The target is a DUF1579 domain-containing protein.

Target sequence: MRNKSLDLLNPYIGKWKTEGLTMLGDIITGTDTYEWVDGGFFLKHQVDLMRGDKTIRSLEITHYDDMEEVFRSQSFDNEGCISISTLKIYDDIILIFADNERFKGNFKTNTIEGTWEQFDGKNWVQWMDIKLTRIYL

Starting binder sequence: ELTPDQEWDLYELAVELRSAIQGRDKEAFAAAYARSEELEERFPSPEFFGREFGKMVREVFAQSER

Computed backbone of the complex, before any changes:
Amino acid sequence: MRNKSLDLLNPYIGKWKTEGLTMLGDIITGTDTYEWVDGGFFLKHQVDLMRGDKTIRSLEITHYDDMEEVFRSQSFDNEGCISISTLKIYDDIILIFADNERFKGNFKTNTIEGTWEQFDGKNWVQWMDIKLTRIYL
Amino acid sequence: ELTPDQEWDLYELAVELRSAIQGRDKEAFAAAYARSEELEERFPSPEFFGREFGKMVREVFAQSER
Repeated sequence: MRNKSLDLLNPYIGKWKTEGLTMLGDIITGTDTYEWVDGGFFLKHQVDLMRGDKTIRSLEITHYDDMEEVFRSQSFDNEGCISISTLKIYDDIILIFADNERFKGNFKTNTIEGTWEQFDGKNWVQWMDIKLTRIYL
Repeated sequence: ELTPDQEWDLYELAVELRSAIQGRDKEAFAAAYARSEELEERFPSPEFFGREFGKMVREVFAQSER
């Protein structure tokens, strides 16, 4: 049976223009696309970005962990890396926790924006600001 | 049950604790312990804090094993 908590992901569906800036001055541009995998149990997230001159491509799949009551994601990127994370949604606040990285952001009707932080072994350092803006088709 | 600020701070503490343990850094561990006592005061009860922090610690250690 599909968990109704997955309905919290419905606002993500669609294509988004992505803009950002890293602490090193690299400009982020591209798109993020979200769609349901047929059946509605898995959210597919396609990342098509440039970070400076580097191409970033990844496929991320999100599901709901009924036992721990949290969204879980796996990401597969164009360098052969597999990454995992958790996602929590508190109204318009989004928290993503990954290995030594975390994101806090705000979801508004047509924008998602926030900051990635990275733990360097001693301190949490803001390293990338990001903004997604919905593309209307 | 958790607020977004509480969850954010629990994750921060759990990662710092994992780092101290994995690095066998006694000073970092003592600092994390001291911060845990300070953070607990910002929660409704010691039982609530203990339960939620324990869950976060398990999650954070599982991340490093994948």

All structures and binding outcomes here come from computational prediction rather than measurement.

In round 1, the Tyr11→Trp, Glu12→Lys mutant looks like a step backward in predicted binding. Both positions lie in the binder's first helix. Tyr11 rests against target Phe97, Arg102 and Trp124 and hydrogen-bonds to the backbone of target Ala98; tryptophan loses that bond and the Trp124 contact. Lys12 replaces a salt bridge to target Arg102 with a like charge, which is plausibly repulsive. The starting design remains the parent sequence, the best so far, on which each round builds.

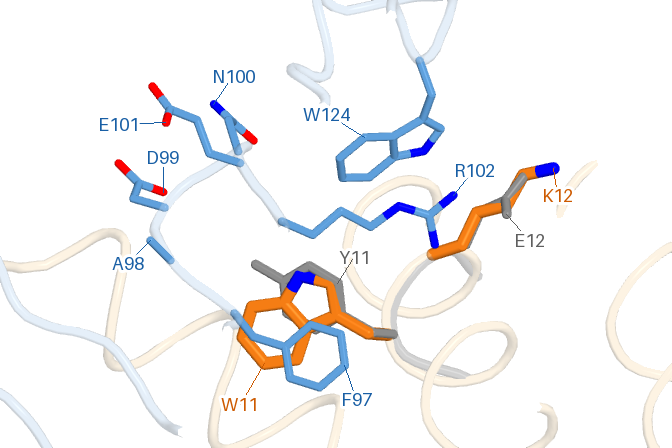
Tyr11→Trp and Glu12→Lys, with old side chains in gray, new ones in orange, and target residues including Phe97, Arg102 and Trp124 in blue. Dashes in these pictures mark polar contacts in a single prediction; the text follows the consensus of the predictions, so the two can differ.

If we make Trp8→Met and Glu59→Ala in round 2, predicted binding drops sharply. In the parent sequence, Trp8 of the first helix lies across target Leu95, Phe97, Arg102, Phe103 and Lys104, while Glu59 of the third forms a salt bridge with target Arg72. The mutant cannot be placed reliably on the target. Losing the broad indole ring is a likely cause, although the two substitutions cannot be separated.

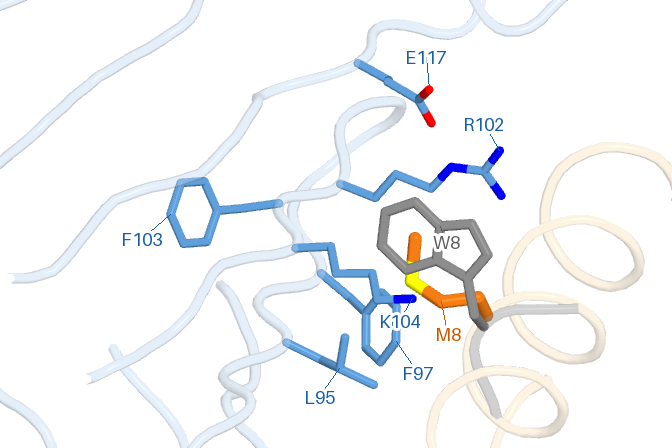
Trp8→Met beside target Leu95, Phe97, Arg102 and Lys104.

With Tyr11→Trp and Glu12→Ala in round 3, affinity is expected to stay about level, and the parent sequence stands. Trp11 retains contact with target Phe97 and Ala12 with target Trp124, but neither engages target Arg102. This mutant differs from that of round 1 only at position 12, so the comparison suggests that lysine carries a cost beyond simply removing the salt bridge.

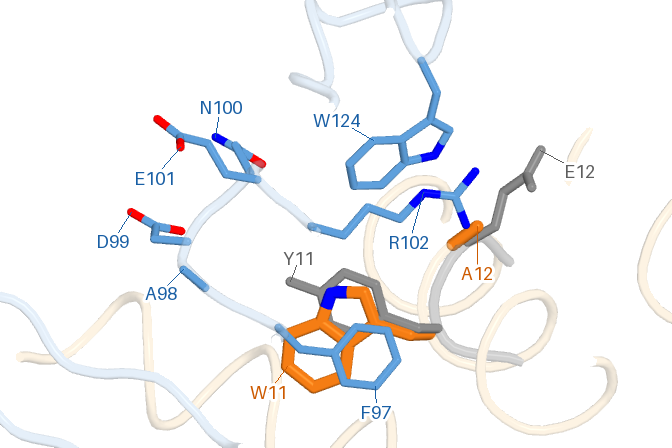
Tyr11→Trp and Glu12→Ala near target Phe97, Arg102 and Trp124.

In round 4, the Thr3→Val, Glu16→Lys mutant is predicted to be a setback. Binder position 3, in a loop, only grazes target Tyr90 with either side chain. Lys16, in the first helix, leans on target Phe119 as the glutamate does, while binder Glu12 loses its packing against target Arg102. The charge reversal may be responsible, but the contacts give no clear explanation.

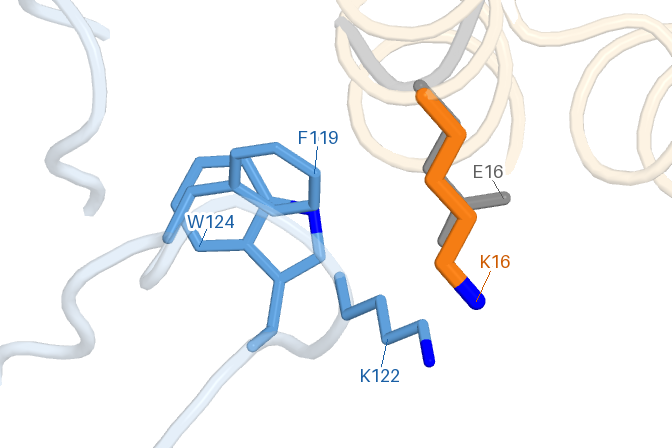
Glu16→Lys with target Phe119, Lys122 and Trp124.

If we make Tyr11→His and Gln63→Arg in round 5, predicted binding goes up. His11 stays against target Phe97, Arg102 and Trp124, exchanging the hydrogen bond to Ala98 for one to Arg102. In the third helix, Gln63 touches target Asp99, whereas Arg63 lies against target Phe97 and hydrogen-bonds to its backbone and to target Thr86. Either substitution could supply the gain, and both enter the parent sequence.

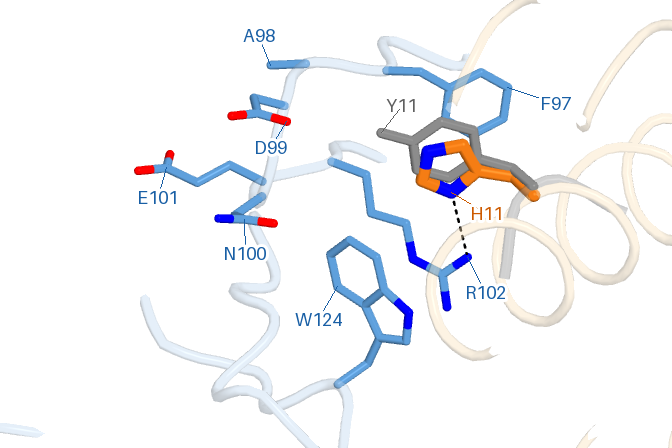
Tyr11→His among target Phe97, Ala98, Arg102 and Trp124.

With Glu7→Pro and Arg18→Ser in round 6, affinity is expected to fall steeply. Glu7 forms a salt bridge with target Lys88 and a hydrogen bond with target Tyr90; proline fills the site but makes neither, and may strain the first helix. Further along that helix, Ser18 gives up the arginine's salt bridge to target Asp99 and hydrogen bond to target Asn100. Polar links thus disappear at both ends together.

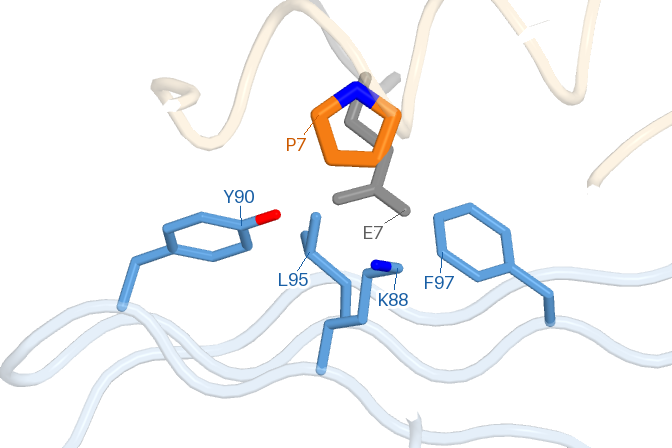
Glu7→Pro facing target Lys88, Tyr90, Leu95 and Phe97.

In round 7, the Thr3→Leu, Trp8→Gln mutant looks like a large step backward in the predictions, which yield no dependable bound arrangement. Binder Thr3 hardly meets the target, whereas Trp8 covers a wide patch that includes target Leu95, Phe97 and Glu117. A smaller, polar glutamine probably cannot cover that surface, making it the likelier cause.

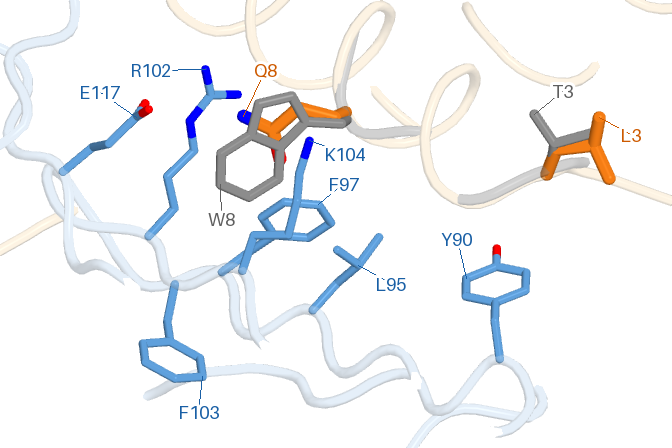
Trp8→Gln and Thr3→Leu, overlaid on the parent sequence's pose, with target Tyr90, Leu95, Phe97 and Arg102.

If we make Glu7→Leu and Trp8→Met in round 8, modelled binding goes down markedly. Leu7 occupies the glutamate's site without its polar bonds to target Lys88 and Tyr90. Met8 still meets target Leu95, Phe97 and Arg102, but no longer Phe103, Lys104 or Glu117. Hydrophobicity alone seems a poor replacement for this pairing of a charge and a flat ring.

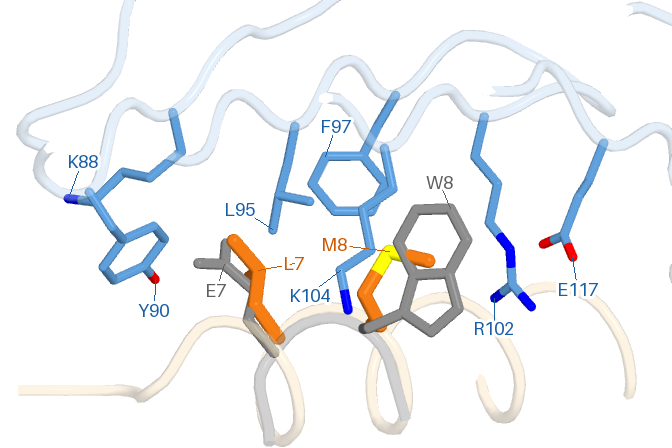
Glu7→Leu and Trp8→Met beside target Lys88, Tyr90, Phe97 and Arg102.

With Glu12→Phe and Glu59→Phe in round 9, affinity is expected to decrease greatly. The salt bridges to target Arg102 and Arg72 both vanish. Phe12 keeps contact with target Trp124, and Phe59 settles on target Thr86 and Phe97, where binder Arg63 loses its Thr86 hydrogen bond and Phe97 packing. The new aromatic surface apparently fails to compensate.

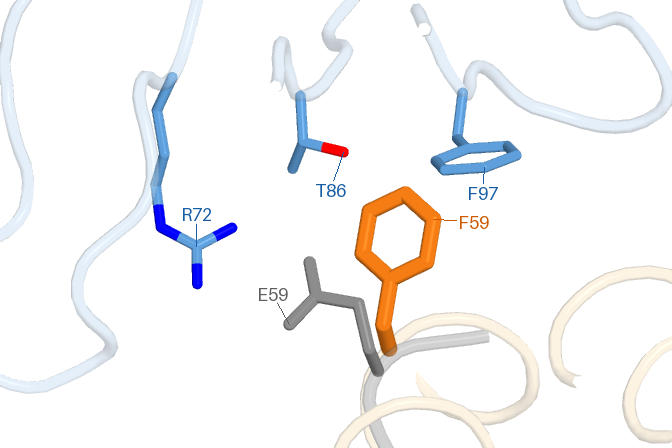
Glu59→Phe near target Arg72, Thr86 and Phe97.

In round 10, the His11→Phe, Arg63→Glu mutant is a predicted improvement and becomes the parent sequence. Phe11 sits among target Phe97, Arg102 and Trp124 without the histidine's hydrogen bond, and binder Glu16 gains a hydrogen bond to that tryptophan. Glu63 loses the arginine's bonds and brings a like charge close to target Asp99. Since that looks unfavorable, we may infer that a nonpolar ring suits the aromatic surroundings of position 11, though its effect is not isolated.

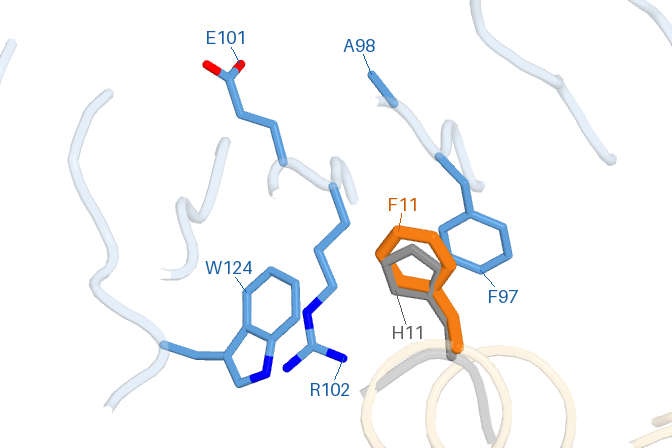
His11→Phe among target Phe97, Arg102 and Trp124.

If we make Glu7→Ala and Phe11→Ser in round 11, predicted binding falls a long way. Ala7 merely brushes target Lys88 and Tyr90, where the glutamate bonds to both. Ser11 touches target Phe97 and hydrogen-bonds to target Arg102 but leaves Trp124. Binder Arg18 also loses its salt bridge to target Asp99. Shortening both side chains probably loosens the seating of the first helix.

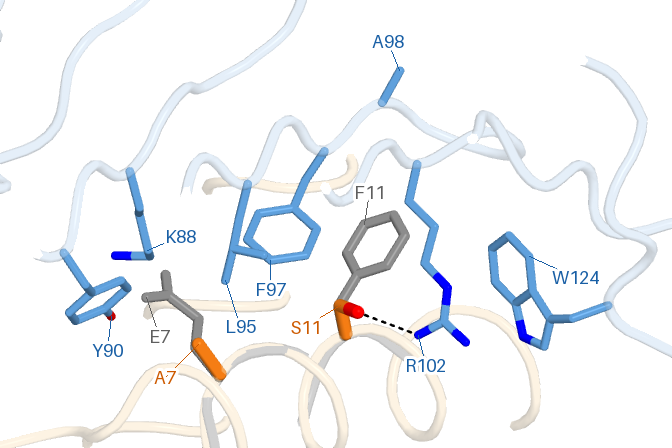
Glu7→Ala and Phe11→Ser with target Lys88, Tyr90, Phe97 and Arg102.

With Pro4→Leu and Glu12→Phe in round 12, computed affinity drops heavily, and no trustworthy complex emerges. In the parent sequence, Pro4 rests on target Tyr90 and Ile93 at the start of the first helix, and Glu12 pairs with target Arg102. Phe12 is shared with round 9, which suggests that a bulky ring fits poorly there, although Leu4 may contribute.

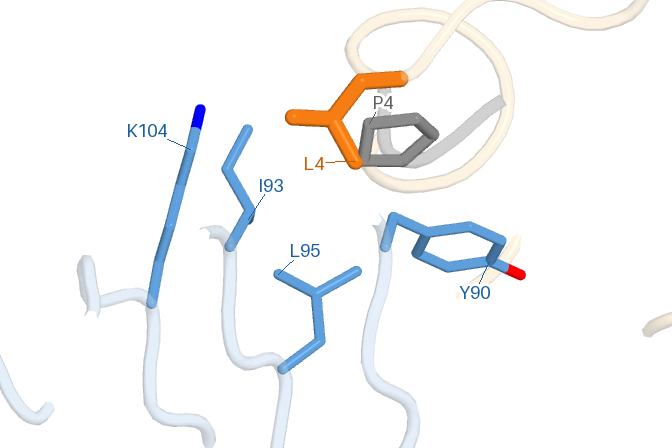
Pro4→Leu beside target Tyr90, Ile93 and Leu95.

In round 13, the Phe11→Tyr, Glu16→Gln mutant looks far weaker in the predictions. Tyr11 keeps the ring contacts and restores the hydrogen bond to the backbone of target Ala98. Gln16 loses the hydrogen bond to target Trp124 and only skims target Phe119, while binder Met56 comes off target Phe97. An added hydrogen bond does not guarantee a better design.

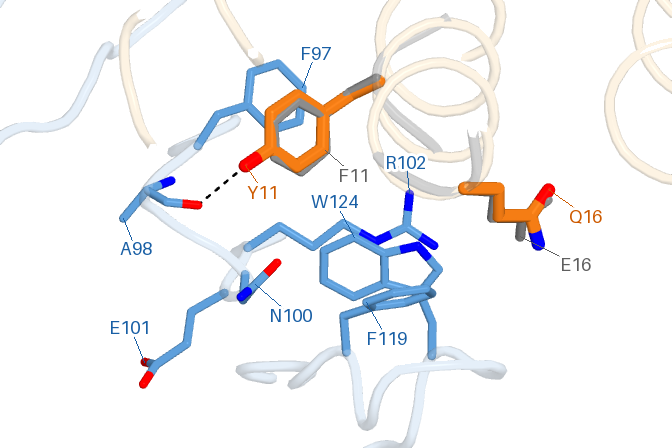
Phe11→Tyr and Glu16→Gln near target Phe97, Ala98, Phe119 and Trp124.

If we make Phe11→Tyr and Glu12→Asp in round 14, modelled binding declines sharply. The shorter Asp12 hydrogen-bonds to target Trp124 but no longer bridges to target Arg102. Tyr11 again bonds to target Ala98, and binder Met56 again leaves target Phe97. The hydroxyl may shift the binder unfavorably, but each return to tyrosine comes with another substitution that could explain the loss.

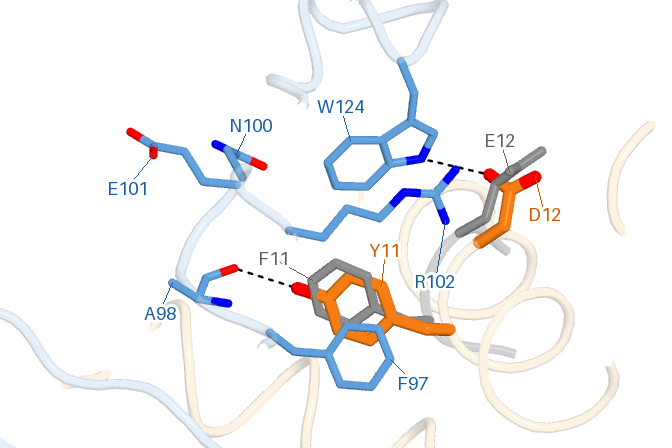
Phe11→Tyr and Glu12→Asp with target Ala98, Arg102 and Trp124.

With Glu7→Asp and Glu63→Met in round 15, affinity is expected to increase, and both join the parent sequence. Asp7 preserves the bonds to target Lys88 and Tyr90 and picks up contact with Leu95. Met63 removes the like charge beside target Asp99 and spreads over target Ile84, Phe97, Ala98 and Asp99. Trading repulsion for nonpolar packing is a plausible explanation, though the shorter acid may help too.

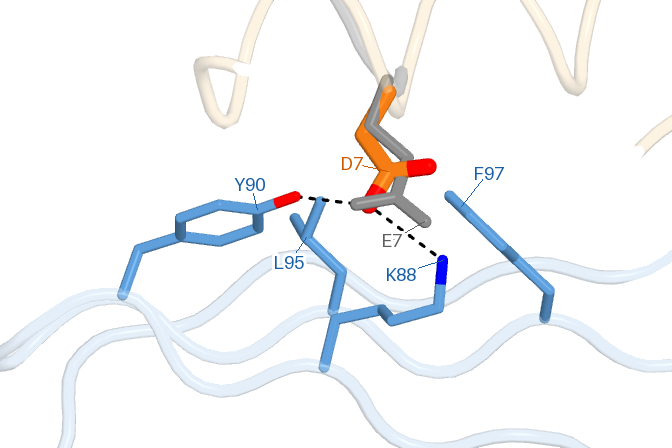
Glu7→Asp facing target Lys88, Tyr90, Leu95 and Phe97.

In round 16, the Glu59→Phe, Met63→Leu mutant looks like a wash in predicted binding and is not carried forward. Phe59 exchanges a salt bridge for packing against target Arg72, Ser85, Thr86 and Phe97. Leu63 keeps target Ile84 and Asp99 but loses Phe97 and Ala98, so gains and losses may cancel. Tolerance of Phe59 here casts further suspicion on Phe12 in round 9.

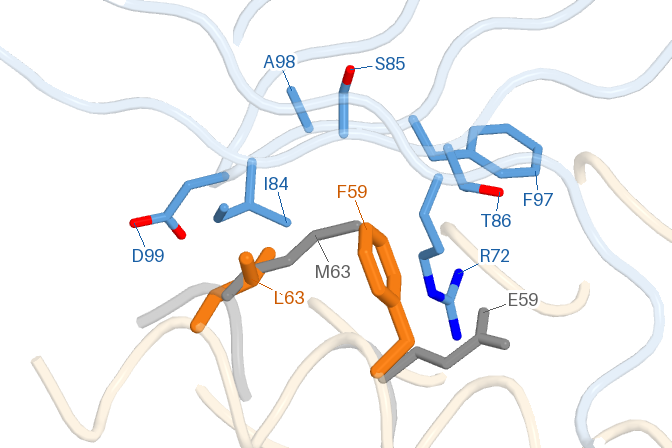
Glu59→Phe and Met63→Leu near target Arg72, Ile84, Phe97 and Asp99.

If we make Pro4→Arg and Ala62→Leu in round 17, predicted binding stays roughly put, and the parent sequence is unchanged. Arg4 maintains the contacts with target Tyr90 and Ile93 and adds Leu95, presumably using its aliphatic stem. Binder position 62, in the third helix, scarcely reaches target Ile84 with either residue. Proline therefore appears replaceable at position 4.

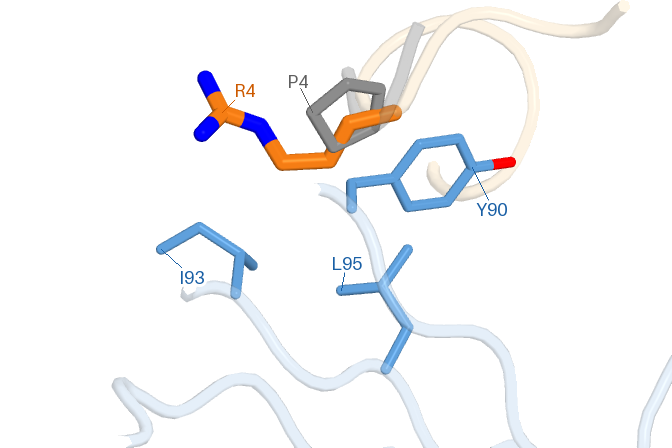
Pro4→Arg beside target Tyr90, Ile93 and Leu95.

With Asp7→Tyr and Lys55→Tyr in round 18, affinity is expected to decrease. Tyr7 lies against target Lys88 and Phe97 but forfeits the acid's salt bridge and hydrogen bond. In the third helix, Tyr55 replaces a hydrogen bond to the backbone of target Glu68 with simple packing. The result fits a preference for an acid at position 7, without excluding a cost at 55.

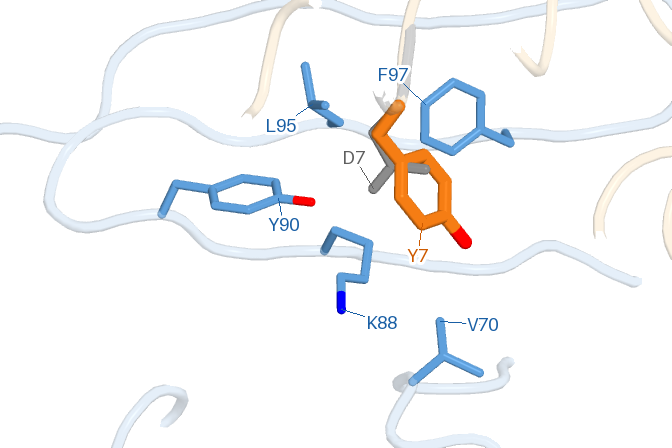
Asp7→Tyr with target Lys88, Tyr90 and Phe97.

In round 19, the Arg18→Asn, Arg58→His mutant is predicted to bind about as well as the parent sequence, which is retained. Arg18 bonds to target Asp99 and Asn100, and Arg58 of the third helix bridges to target Glu68; neither replacement holds a lasting contact. The contacts do not explain this tolerance, although salt bridges exposed to water often contribute little. In hindsight, Pro7 is the likelier problem in round 6.

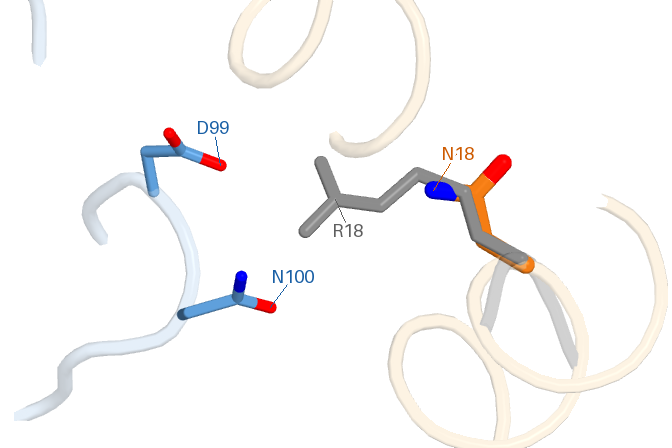
Arg18→Asn near target Asp99 and Asn100.

The best design overall comes from round 15 and is predicted to bind far better than the start. Its net substitutions are Glu7→Asp, Tyr11→Phe and Gln63→Met.

Final binder sequence: ELTPDQDWDLFELAVELRSAIQGRDKEAFAAAYARSEELEERFPSPEFFGREFGKMVREVFAMSER

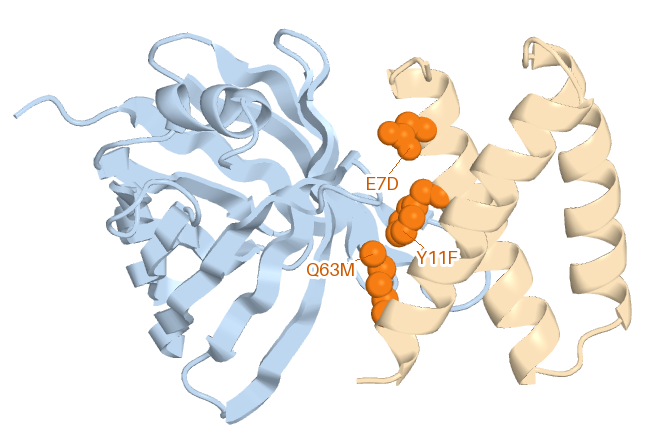
The final complex, with the target in pale blue, the binder in pale orange, and the side chains changed from the start as orange spheres.

The predictions favor a binder whose first helix lies across the target's strands, with positions 7, 8 and 11 at the heart of the interface. Position 7 calls for an acid to engage target Lys88 and Tyr90. Position 8 calls for tryptophan, since every mutant with methionine or glutamine there fares far worse. Position 11 favors an aromatic ring among target Phe97, Arg102 and Trp124, with phenylalanine in the best designs. Those designs also keep Glu12 beside target Arg102, and Val15, Glu16 and Ser19 against target Phe119. On the third helix, a nonpolar residue such as methionine at 63 appears to suit the patch between target Ile84 and Asp99.

The predictions argue against removing the acid at 7, replacing the rings at 8 or 11 with non-aromatic side chains, placing lysine, phenylalanine or aspartate at 12, and placing lysine or glutamine at 16. Binder positions 4, 18, 58, 59 and 62 each tolerate at least one replacement. Because the substitutions come in pairs, these preferences are inferences, firmest where the same pattern recurs with different partners.